# A minibinder against an Achromobacter recombinase

The target was a recombinase from Achromobacter, possibly a single domain of it. Its site was mostly helical, with hydrophobic residues bordered by arginines.

Target sequence: MKGKPRTAVERRFHDLLCSVVGCAACRFGHSVVTHHVSVHHMRGRTRPGVQFFVLPLCAGHHQKGTGASWMKSVHEDKAEFVTRYGTQEHLLRLCVMFVLARGHNVPDAALCAAGIDPQVAAAALAMRQEGEGGAS

The starting 87-residue binder: MKEKKEKIIKKLKYIYKELKKMDGLSEKEKREFMKKLLSKEDIAESLKEMLYNFPEEFIQFLWSVEKKMSDEGYDLFLDKLFKKLFK

The predicted pose of the binder on its target:
Amino acid sequence: MKGKPRTAVERRFHDLLCSVVGCAACRFGHSVVTHHVSVHHMRGRTRPGVQFFVLPLCAGHHQKGTGASWMKSVHEDKAEFVTRYGTQEHLLRLCVMFVLARGHNVPDAALCAAGIDPQVAAAALAMRQEGEGGAS
Amino acid sequence: MKEKKEKIIKKLKYIYKELKKMDGLSEKEKREFMKKLLSKEDIAESLKEMLYNFPEEFIQFLWSVEKKMSDEGYDLFLDKLFKKLFK
């Protein structure tokens, strides 16, 4: 594959998305959970930080669709994908929020890509851990 | 912008007051309470606004709910919430 190998931080973020969220379009758009997904790059592969502008998508939503008329793949028809599932930026924010909501750490670069201040996320996590440690 | 934030802060005060009502409820009662709270249209709209424009307040709200529910109850709450936030 062309381009640089993923860093450990980038790989962990991609693994979190795939394992925690699964297909973002299935989960948020159809209330269906599937973890049979791959990583879609929203901004190509050559710009700085591209590995944090990503969505976990199943084959039907990522590549050319299966046979299901209700699925629109982002590579087949981006405009229809956005019409049915929202902007890719909206979906990224939902994914990162969902991962945070499930108690996982999200790297600062991914938080920034989703429009979340890393200092506020860290402060909220510290408060959450204090409640856990302080209460018996 | 300033007016929108003040409106959200007022809604959060109401929501946190409602969340205190779960203290002392059984886990089954807490799940039903949260289901009813999320069914209110003004609550759902305020949470959508927080997700898009006030993500820090949104995160803090989520973890405040986590502290009041079991792991299983919180997972069910998240599924319902994110379904409503997506539309």
């Amino acid at each position: 594959m062309k381009g640089k190998p993923r860093t450990a931080v980038e790989r962990r973020f991609h693994d979190l998305l795939c394992s925690v969220v699964g297909c973002a379009a299935c989960r948020f758009g159809h209330s269906v959970v599937t973890h049979h997904v791959s990583v879609h790059h929203m901004r190509g592969r050559t710009r700085p930080g591209v590995q944090f502008f990503v969505l976990p998508l199943c084959a039907g939503h990522h590549q050319k669709g299966t046979g299901a008329s209700w699925m629109k793949s982002v590579h087949e028809d981006k405009a229809e994908f956005v019409t049915r599932y929202g902007t890719q930026e909206h979906l990224l924010r939902l994914c990162v929020m969902f991962v945070l909501a499930r108690g996982h750490n999200v790297p600062d670069a991914a938080l920034c890509a989703a429009g979340i201040d890393p200092q506020v996320a860290a402060a909220a996590l510290a408060m959450r851990q204090e409640g856990e440690g302080g209460a018996s | 912008m300033k007016e929108k934030k003040e409106k959200i802060i007022k809604k959060l005060k109401y929501i946190y007051k409602e969340l205190k009502k779960m203290d002392g409820l059984s886990e089954k009662e807490k799940r039903e309470f949260m289901k009813k709270l999320l069914s209110k249209e003004d609550i759902a709209e305020s949470l959508k606004e927080m997700l898009y424009n006030f993500p820090e307040e949104f995160i803090q709200f989520l973890w405040s709910v986590e502290k009041k529910m079991s792991d299983e109850g919180y997972d069910l709450f998240l599924d319902k919430l994110f379904k409503k936030l997506f539309k």

Binder helices 3, 4 and 5 covered the target's Phe28, Leu94, Met97 and Ala101 and reached its Arg27, Arg93, Arg102 and Arg128. All structures and binding outcomes here were computational estimates, and none was measured. Each trial modified the working design, the best so far, and was compared with it.

## Helices 4 and 5 across the site

Trial 1 combined P55L, E56F and D79P, and the predicted effect on binding was strongly unfavorable. No reliable pose emerged. Binder Pro55 had grazed target Arg93 and Met97, Glu56 had rested on target Val120, and Asp79 had paired with target Arg27. Proline removed that charge and may have disrupted helix 5, though no swap was isolated.

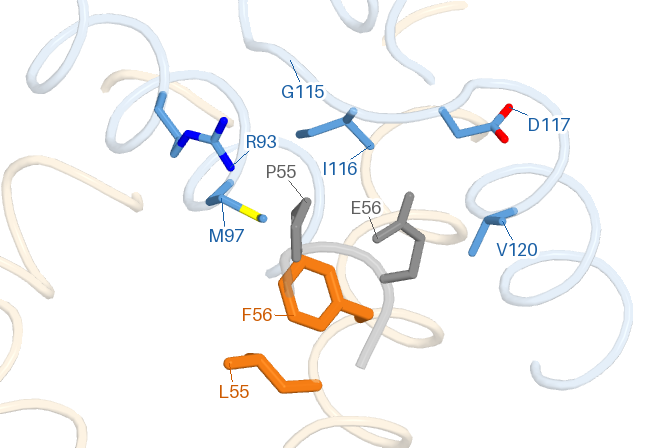
E56F and P55L, laid onto the earlier design's pose near target Arg93, Met97 and Val120, with old side chains gray, new ones orange and target residues blue. In every panel, a dashed line is a polar contact in that particular model; the discussion ignores those that don't recur across predictions.

Trial 2 made I59V, E66A and D75S, and the modelled hold on the target was much looser. The complex could not be placed confidently. Valine shortened a side chain lying on target Met97 and Ala124, while the other swaps removed the acidic partners of target Arg128 and Arg102. Any of these could have mattered.

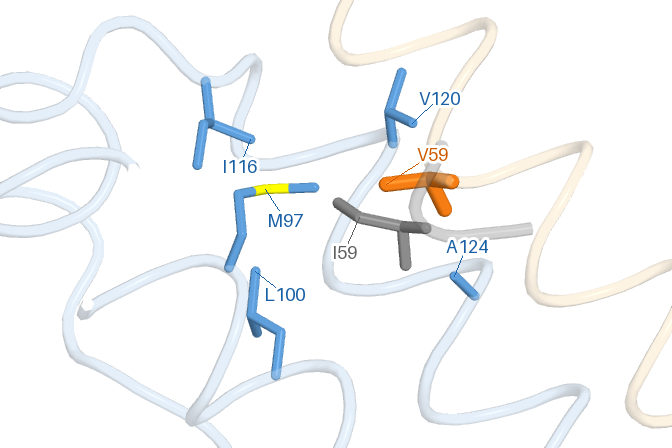
I59V beside target Met97, Leu100 and Ala124.

Trial 3 made F82V alone, and predicted target engagement was reduced. Binder Phe82 had packed against target Phe28, Leu94, Met97 and Phe98. The variant had no dependable pose, suggesting that valine was too small for this hydrophobic pocket.

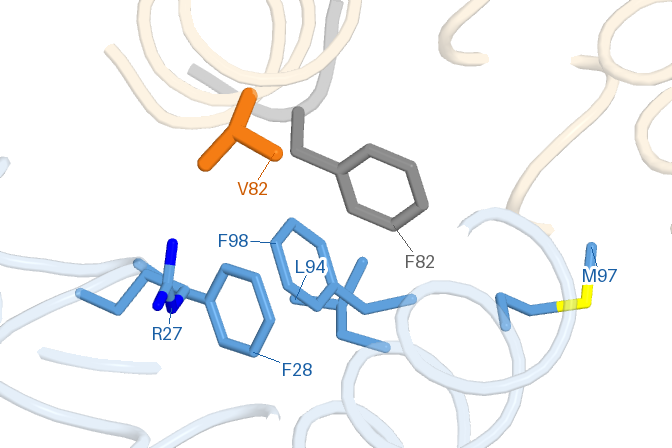
F82V among target Phe28, Leu94, Met97 and Phe98.

With L62Y and F82L in trial 4, predicted affinity fell steeply. The binding mode became uncertain. Leucine may have underfilled the same pocket, or tyrosine may have crowded target Ala101, where binder Leu62 had sat.

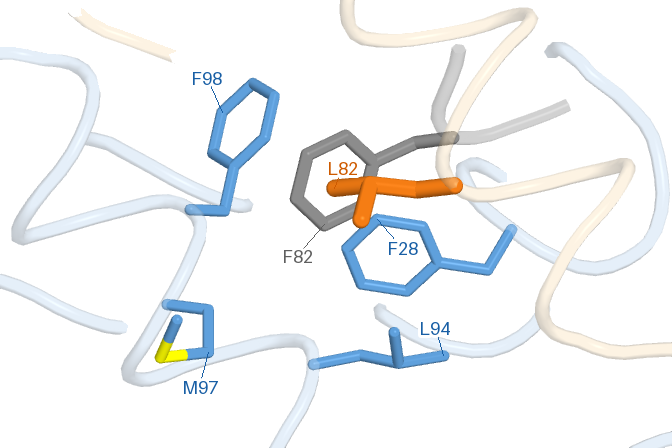
F82L with target Phe28, Leu94, Met97 and Phe98.

Trial 5 made F86N, which the model said likely enhanced binding. Binder Phe86 had lain against target Phe28, Gly29 and Tyr85. Asparagine packed on target Phe28 and Leu94 and hydrogen-bonded to the Phe28 backbone and His90, so a small amide apparently suited polar groups that the ring could not satisfy. Elsewhere, binder Lys67 gained packing on target Gly131, and Asp75 on target Arg102. This variant became the working design.

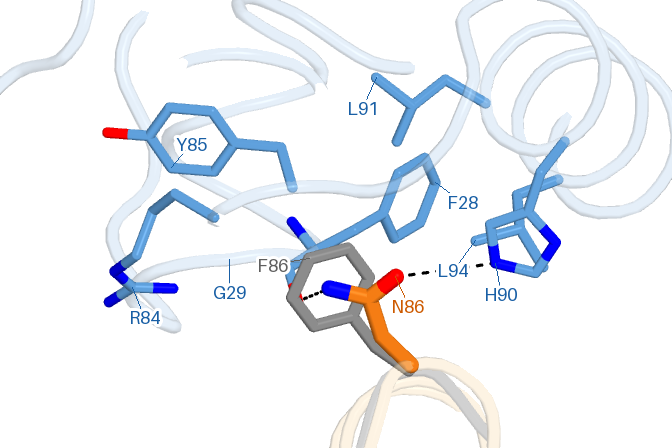
F86N near target Phe28, Tyr85, His90 and Leu94.

## Helices 3 and 4 around target Met97

When trial 6 introduced L51M and E66P, predicted binding declined. Binder Met51 kept leucine's backbone hydrogen bond to target Arg93 and its packing on Arg93, Leu94 and Met97. Binder Pro66 lost the salt bridge to target Arg128 and put a poor helix former in helix 4, making it the likelier cause.

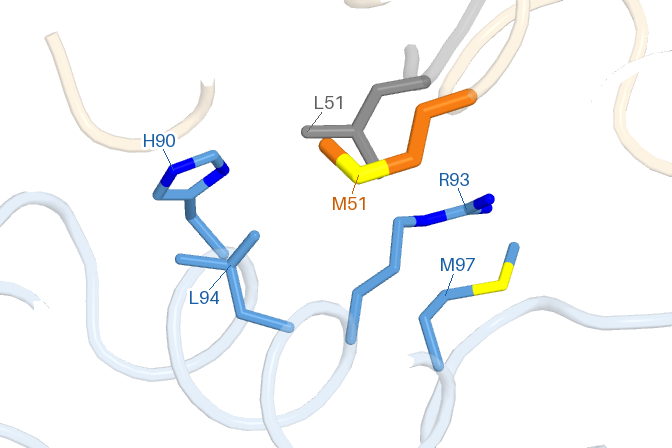
L51M beside target Arg93, Leu94 and Met97.

Trial 7 paired L51K with P55L, and the computed effect on binding was heavily unfavorable. Binder Lys51 retained only the packing on target Met97, perhaps because its charge suited neither Arg93 nor Leu94. Binder Leu55 packed on target Met97 and Ile116, which proline had only brushed, but binder Ile59 lost contact with Met97.

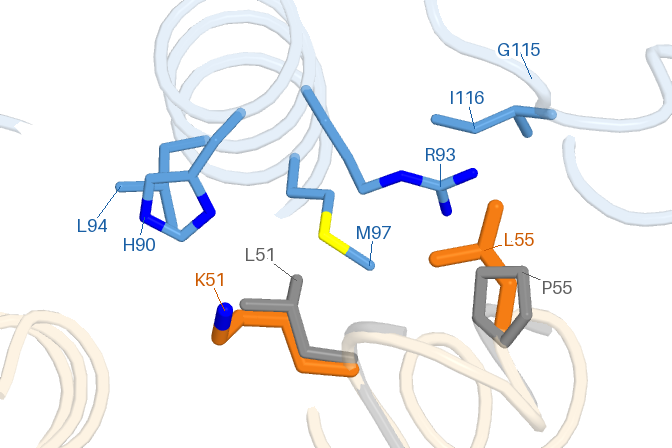
L51K and P55L near target Arg93, Met97 and Ile116.

Trial 8 made Y16F, L51K and Y52L, and the predicted hold was far looser. No credible pose remained. Binder Tyr16 had made no lasting target contact, whereas Tyr52 had packed against and hydrogen-bonded to target His90. Leucine could not supply that bond, and Lys51 may again have been unwelcome.

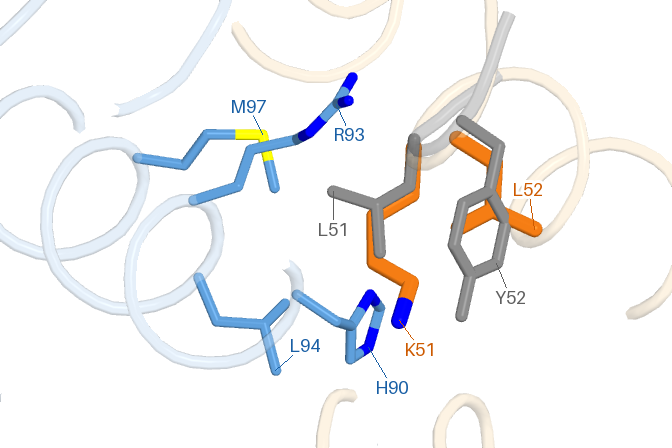
L51K and Y52L beside target His90, Arg93 and Leu94.

Trial 9 made P55E, and modelled engagement was comparable to the working design's. Binder Glu55 formed a salt bridge with target Arg93 and packed on Met97. Losses elsewhere may have offset this: binder Leu51 stopped packing on target Arg93, Asp75 stopped packing on target Arg102, and Asn86 lost its bond to target His90. Pro55 was kept.

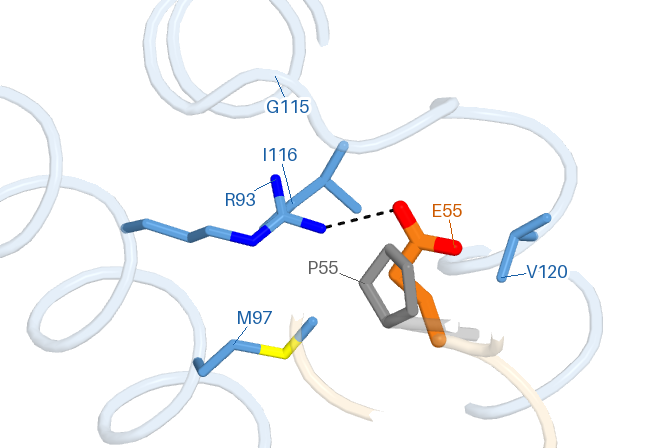
P55E near target Arg93 and Met97.

## The aromatic positions and their neighbors

With Y74W, F82I and K83R in trial 10, predicted affinity fell sharply. The model could not settle on a pose. Binder Tyr74 had packed on target Ala101 and hydrogen-bonded to its backbone, while Lys83 had only skimmed target Ser31. Losing the Tyr74 hydroxyl or the Phe82 ring seemed a likelier cause than exchanging one basic residue for another.

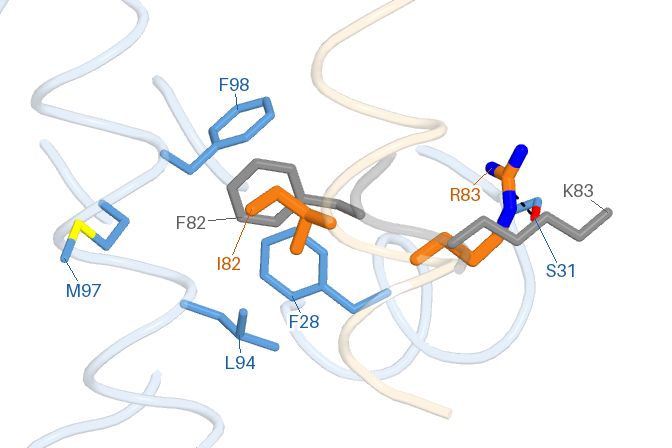
F82I and K83R with target Phe28, Ser31 and Phe98.

Trial 11 made W63Y and S64K, which by the model's account likely strengthened binding. Like tryptophan, binder Tyr63 hydrogen-bonded to the target's Leu100 backbone and packed on Ala124 and Arg128, but it traded packing on Leu100 and Leu125 for Ala101. Binder position 64 had no steady target contact either way. The smaller ring may have fitted better, or lysine may have steadied the helix. Both swaps entered the working design.

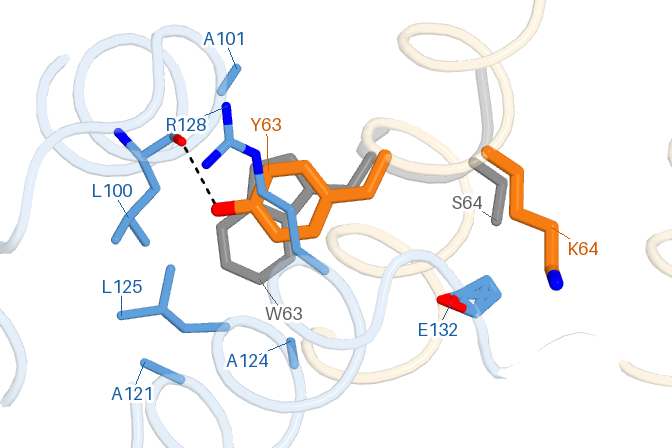
W63Y and S64K near target Leu100, Ala101, Ala124 and Arg128.

When trial 12 introduced Q60W, predicted binding declined greatly. Binder Trp60 packed on target Met127, as glutamine had, so the added bulk brought no new partner. Binder Leu85 also lost its packing on target Leu94, but the contacts did not readily explain so large a drop.

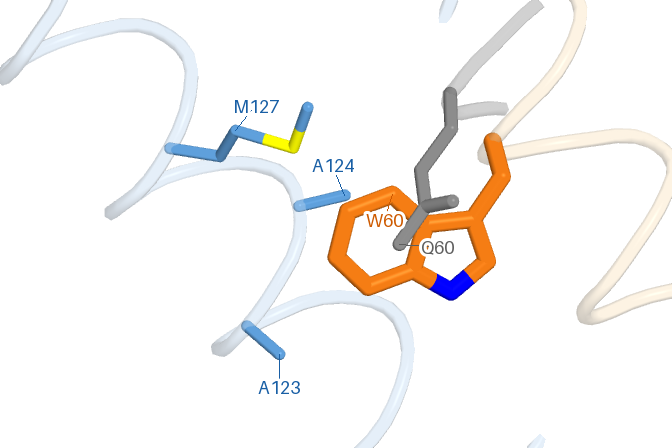
Q60W beside target Ala123, Ala124 and Met127.

Trial 13 combined Y74W and F82Y, and the expected effect on binding was very unfavorable. The pose was unreliable. Tryptophan may have disturbed the bond to the target's Ala101 backbone, while binder Tyr82 would have brought a hydroxyl into the hydrophobic pocket. Their effects could not be separated.

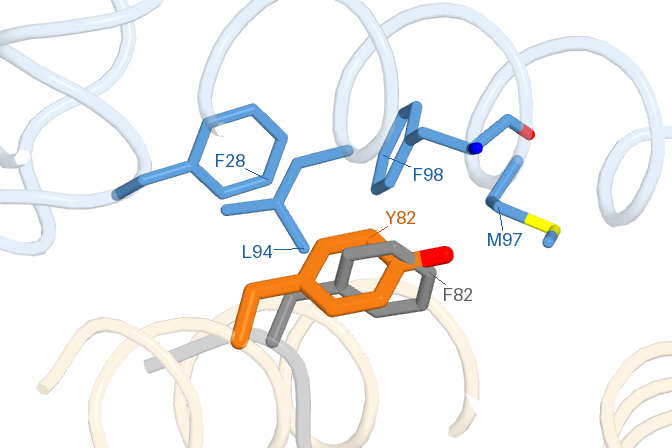
F82Y among target Phe28, Leu94, Met97 and Phe98.

Trial 14 made D75P and L85I, and the computed hold was much looser. No trustworthy complex resulted. Proline removed the salt bridge to target Arg102. Binder Leu85 had packed on target Leu94 and bonded through its backbone to His90. Both proline and beta-branched isoleucine could have strained helix 5.

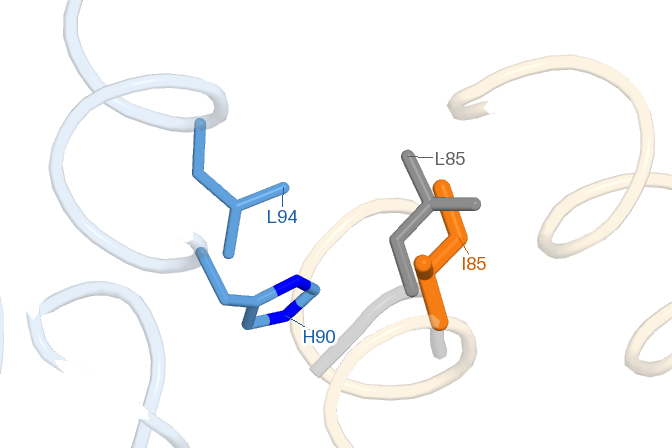
L85I beside target His90 and Leu94.

## The flanks of helices 4 and 5

Trial 15 made E56V and K67N, and predicted engagement was greatly reduced. Binder Val56 still packed on target Val120, but the shorter Asn67 hardly reached target Gly131. Binder Ile59 gained packing on target Leu100, while Asn86 lost a hydrogen bond to the target's Tyr85 backbone. These modest shifts left the size of the loss unexplained, although both new residues favor helices less than the old.

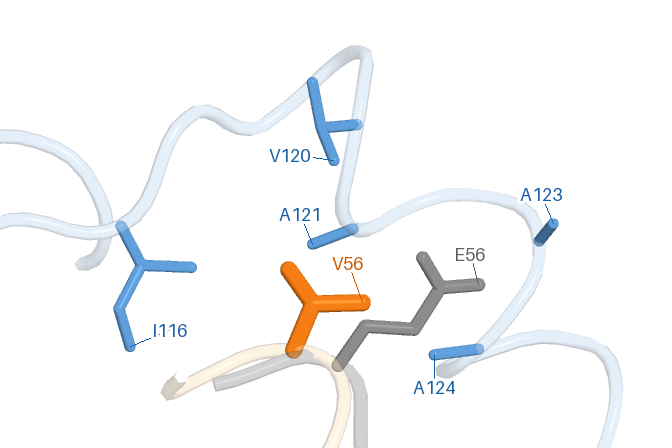
E56V near target Ile116, Val120 and Ala124.

With E56R in trial 16, predicted affinity stayed about where it was. Binder Arg56 packed on target Val120 as glutamate had, suggesting that this contact used the side chain's carbon stem and depended little on charge. Glu56 was kept.

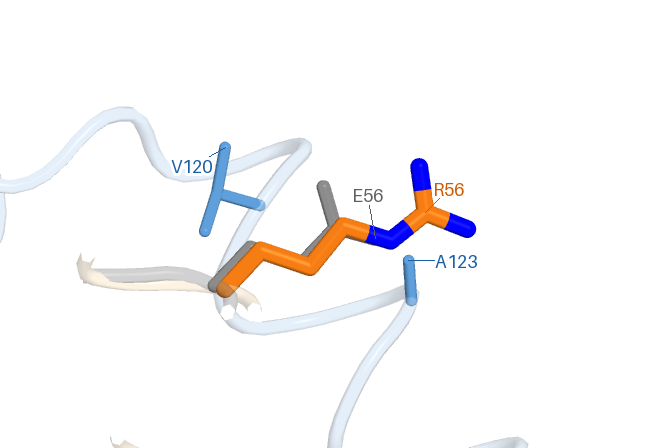
E56R beside target Val120 and Ala123.

Trial 17 made I59L, D75E and K83E, which the model indicated likely enhanced binding. Binder Leu59 kept its packing on target Met97 and Ala124 and added Leu100. The longer Glu75 preserved the salt bridge to target Arg102 and also packed against it. Binder Glu83 hydrogen-bonded to target Ser31, which lysine had merely grazed. Each was a plausible contributor, and all were carried forward.

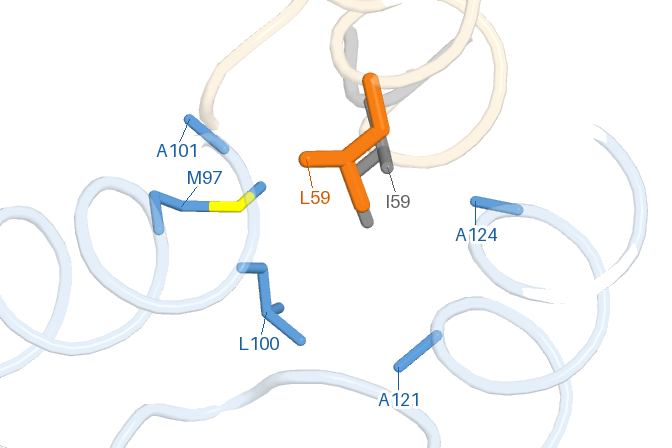
I59L among target Met97, Leu100 and Ala124.

## The interface as a whole

The best design carried I59L, W63Y, S64K, D75E, K83E and F86N. It had a confident modelled interface and was predicted to bind far better than the start.

Final sequence: MKEKKEKIIKKLKYIYKELKKMDGLSEKEKREFMKKLLSKEDIAESLKEMLYNFPEEFLQFLYKVEKKMSDEGYELFLDKLFEKLNK

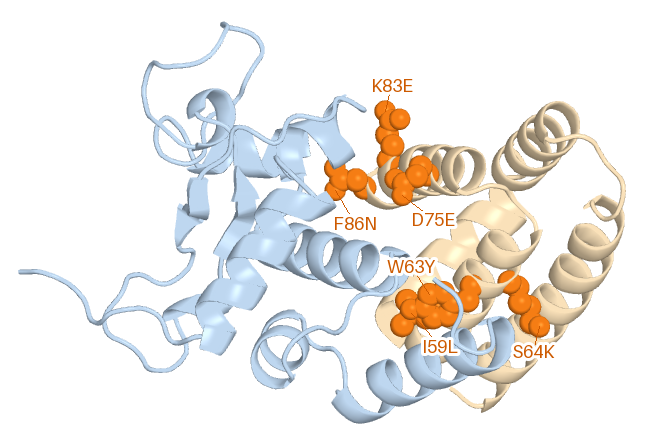
The final complex, with the target pale blue, the binder pale orange and side chains that differ from the start as orange spheres.

The predictions favored a hydrophobic center, with binder Phe82 in the pocket of target Phe28, Leu94, Met97 and Phe98. Binder Leu51, Phe58 and Leu59 covered target Met97, and Leu62 and Leu78 covered target Ala101. Around this center, binder tyrosines 52, 63 and 74 hydrogen-bonded to target His90 and the backbones of Leu100 and Ala101.

At the rim, the favored design kept acids at binder positions 66, 75 and 79, facing target Arg128, Arg102 and Arg27, with another at 83 for target Ser31. A small amide at binder position 86 gave the only gain traced to a single swap. Glutamate at 55 and arginine at 56 were tolerated.

The predictions argued most directly against valine at binder position 82 and tryptophan at 60. Other replacements of Phe82, lysine at 51, tryptophan at 74 and prolines in place of the rim acids also looked worth avoiding, though each was tested only alongside other swaps.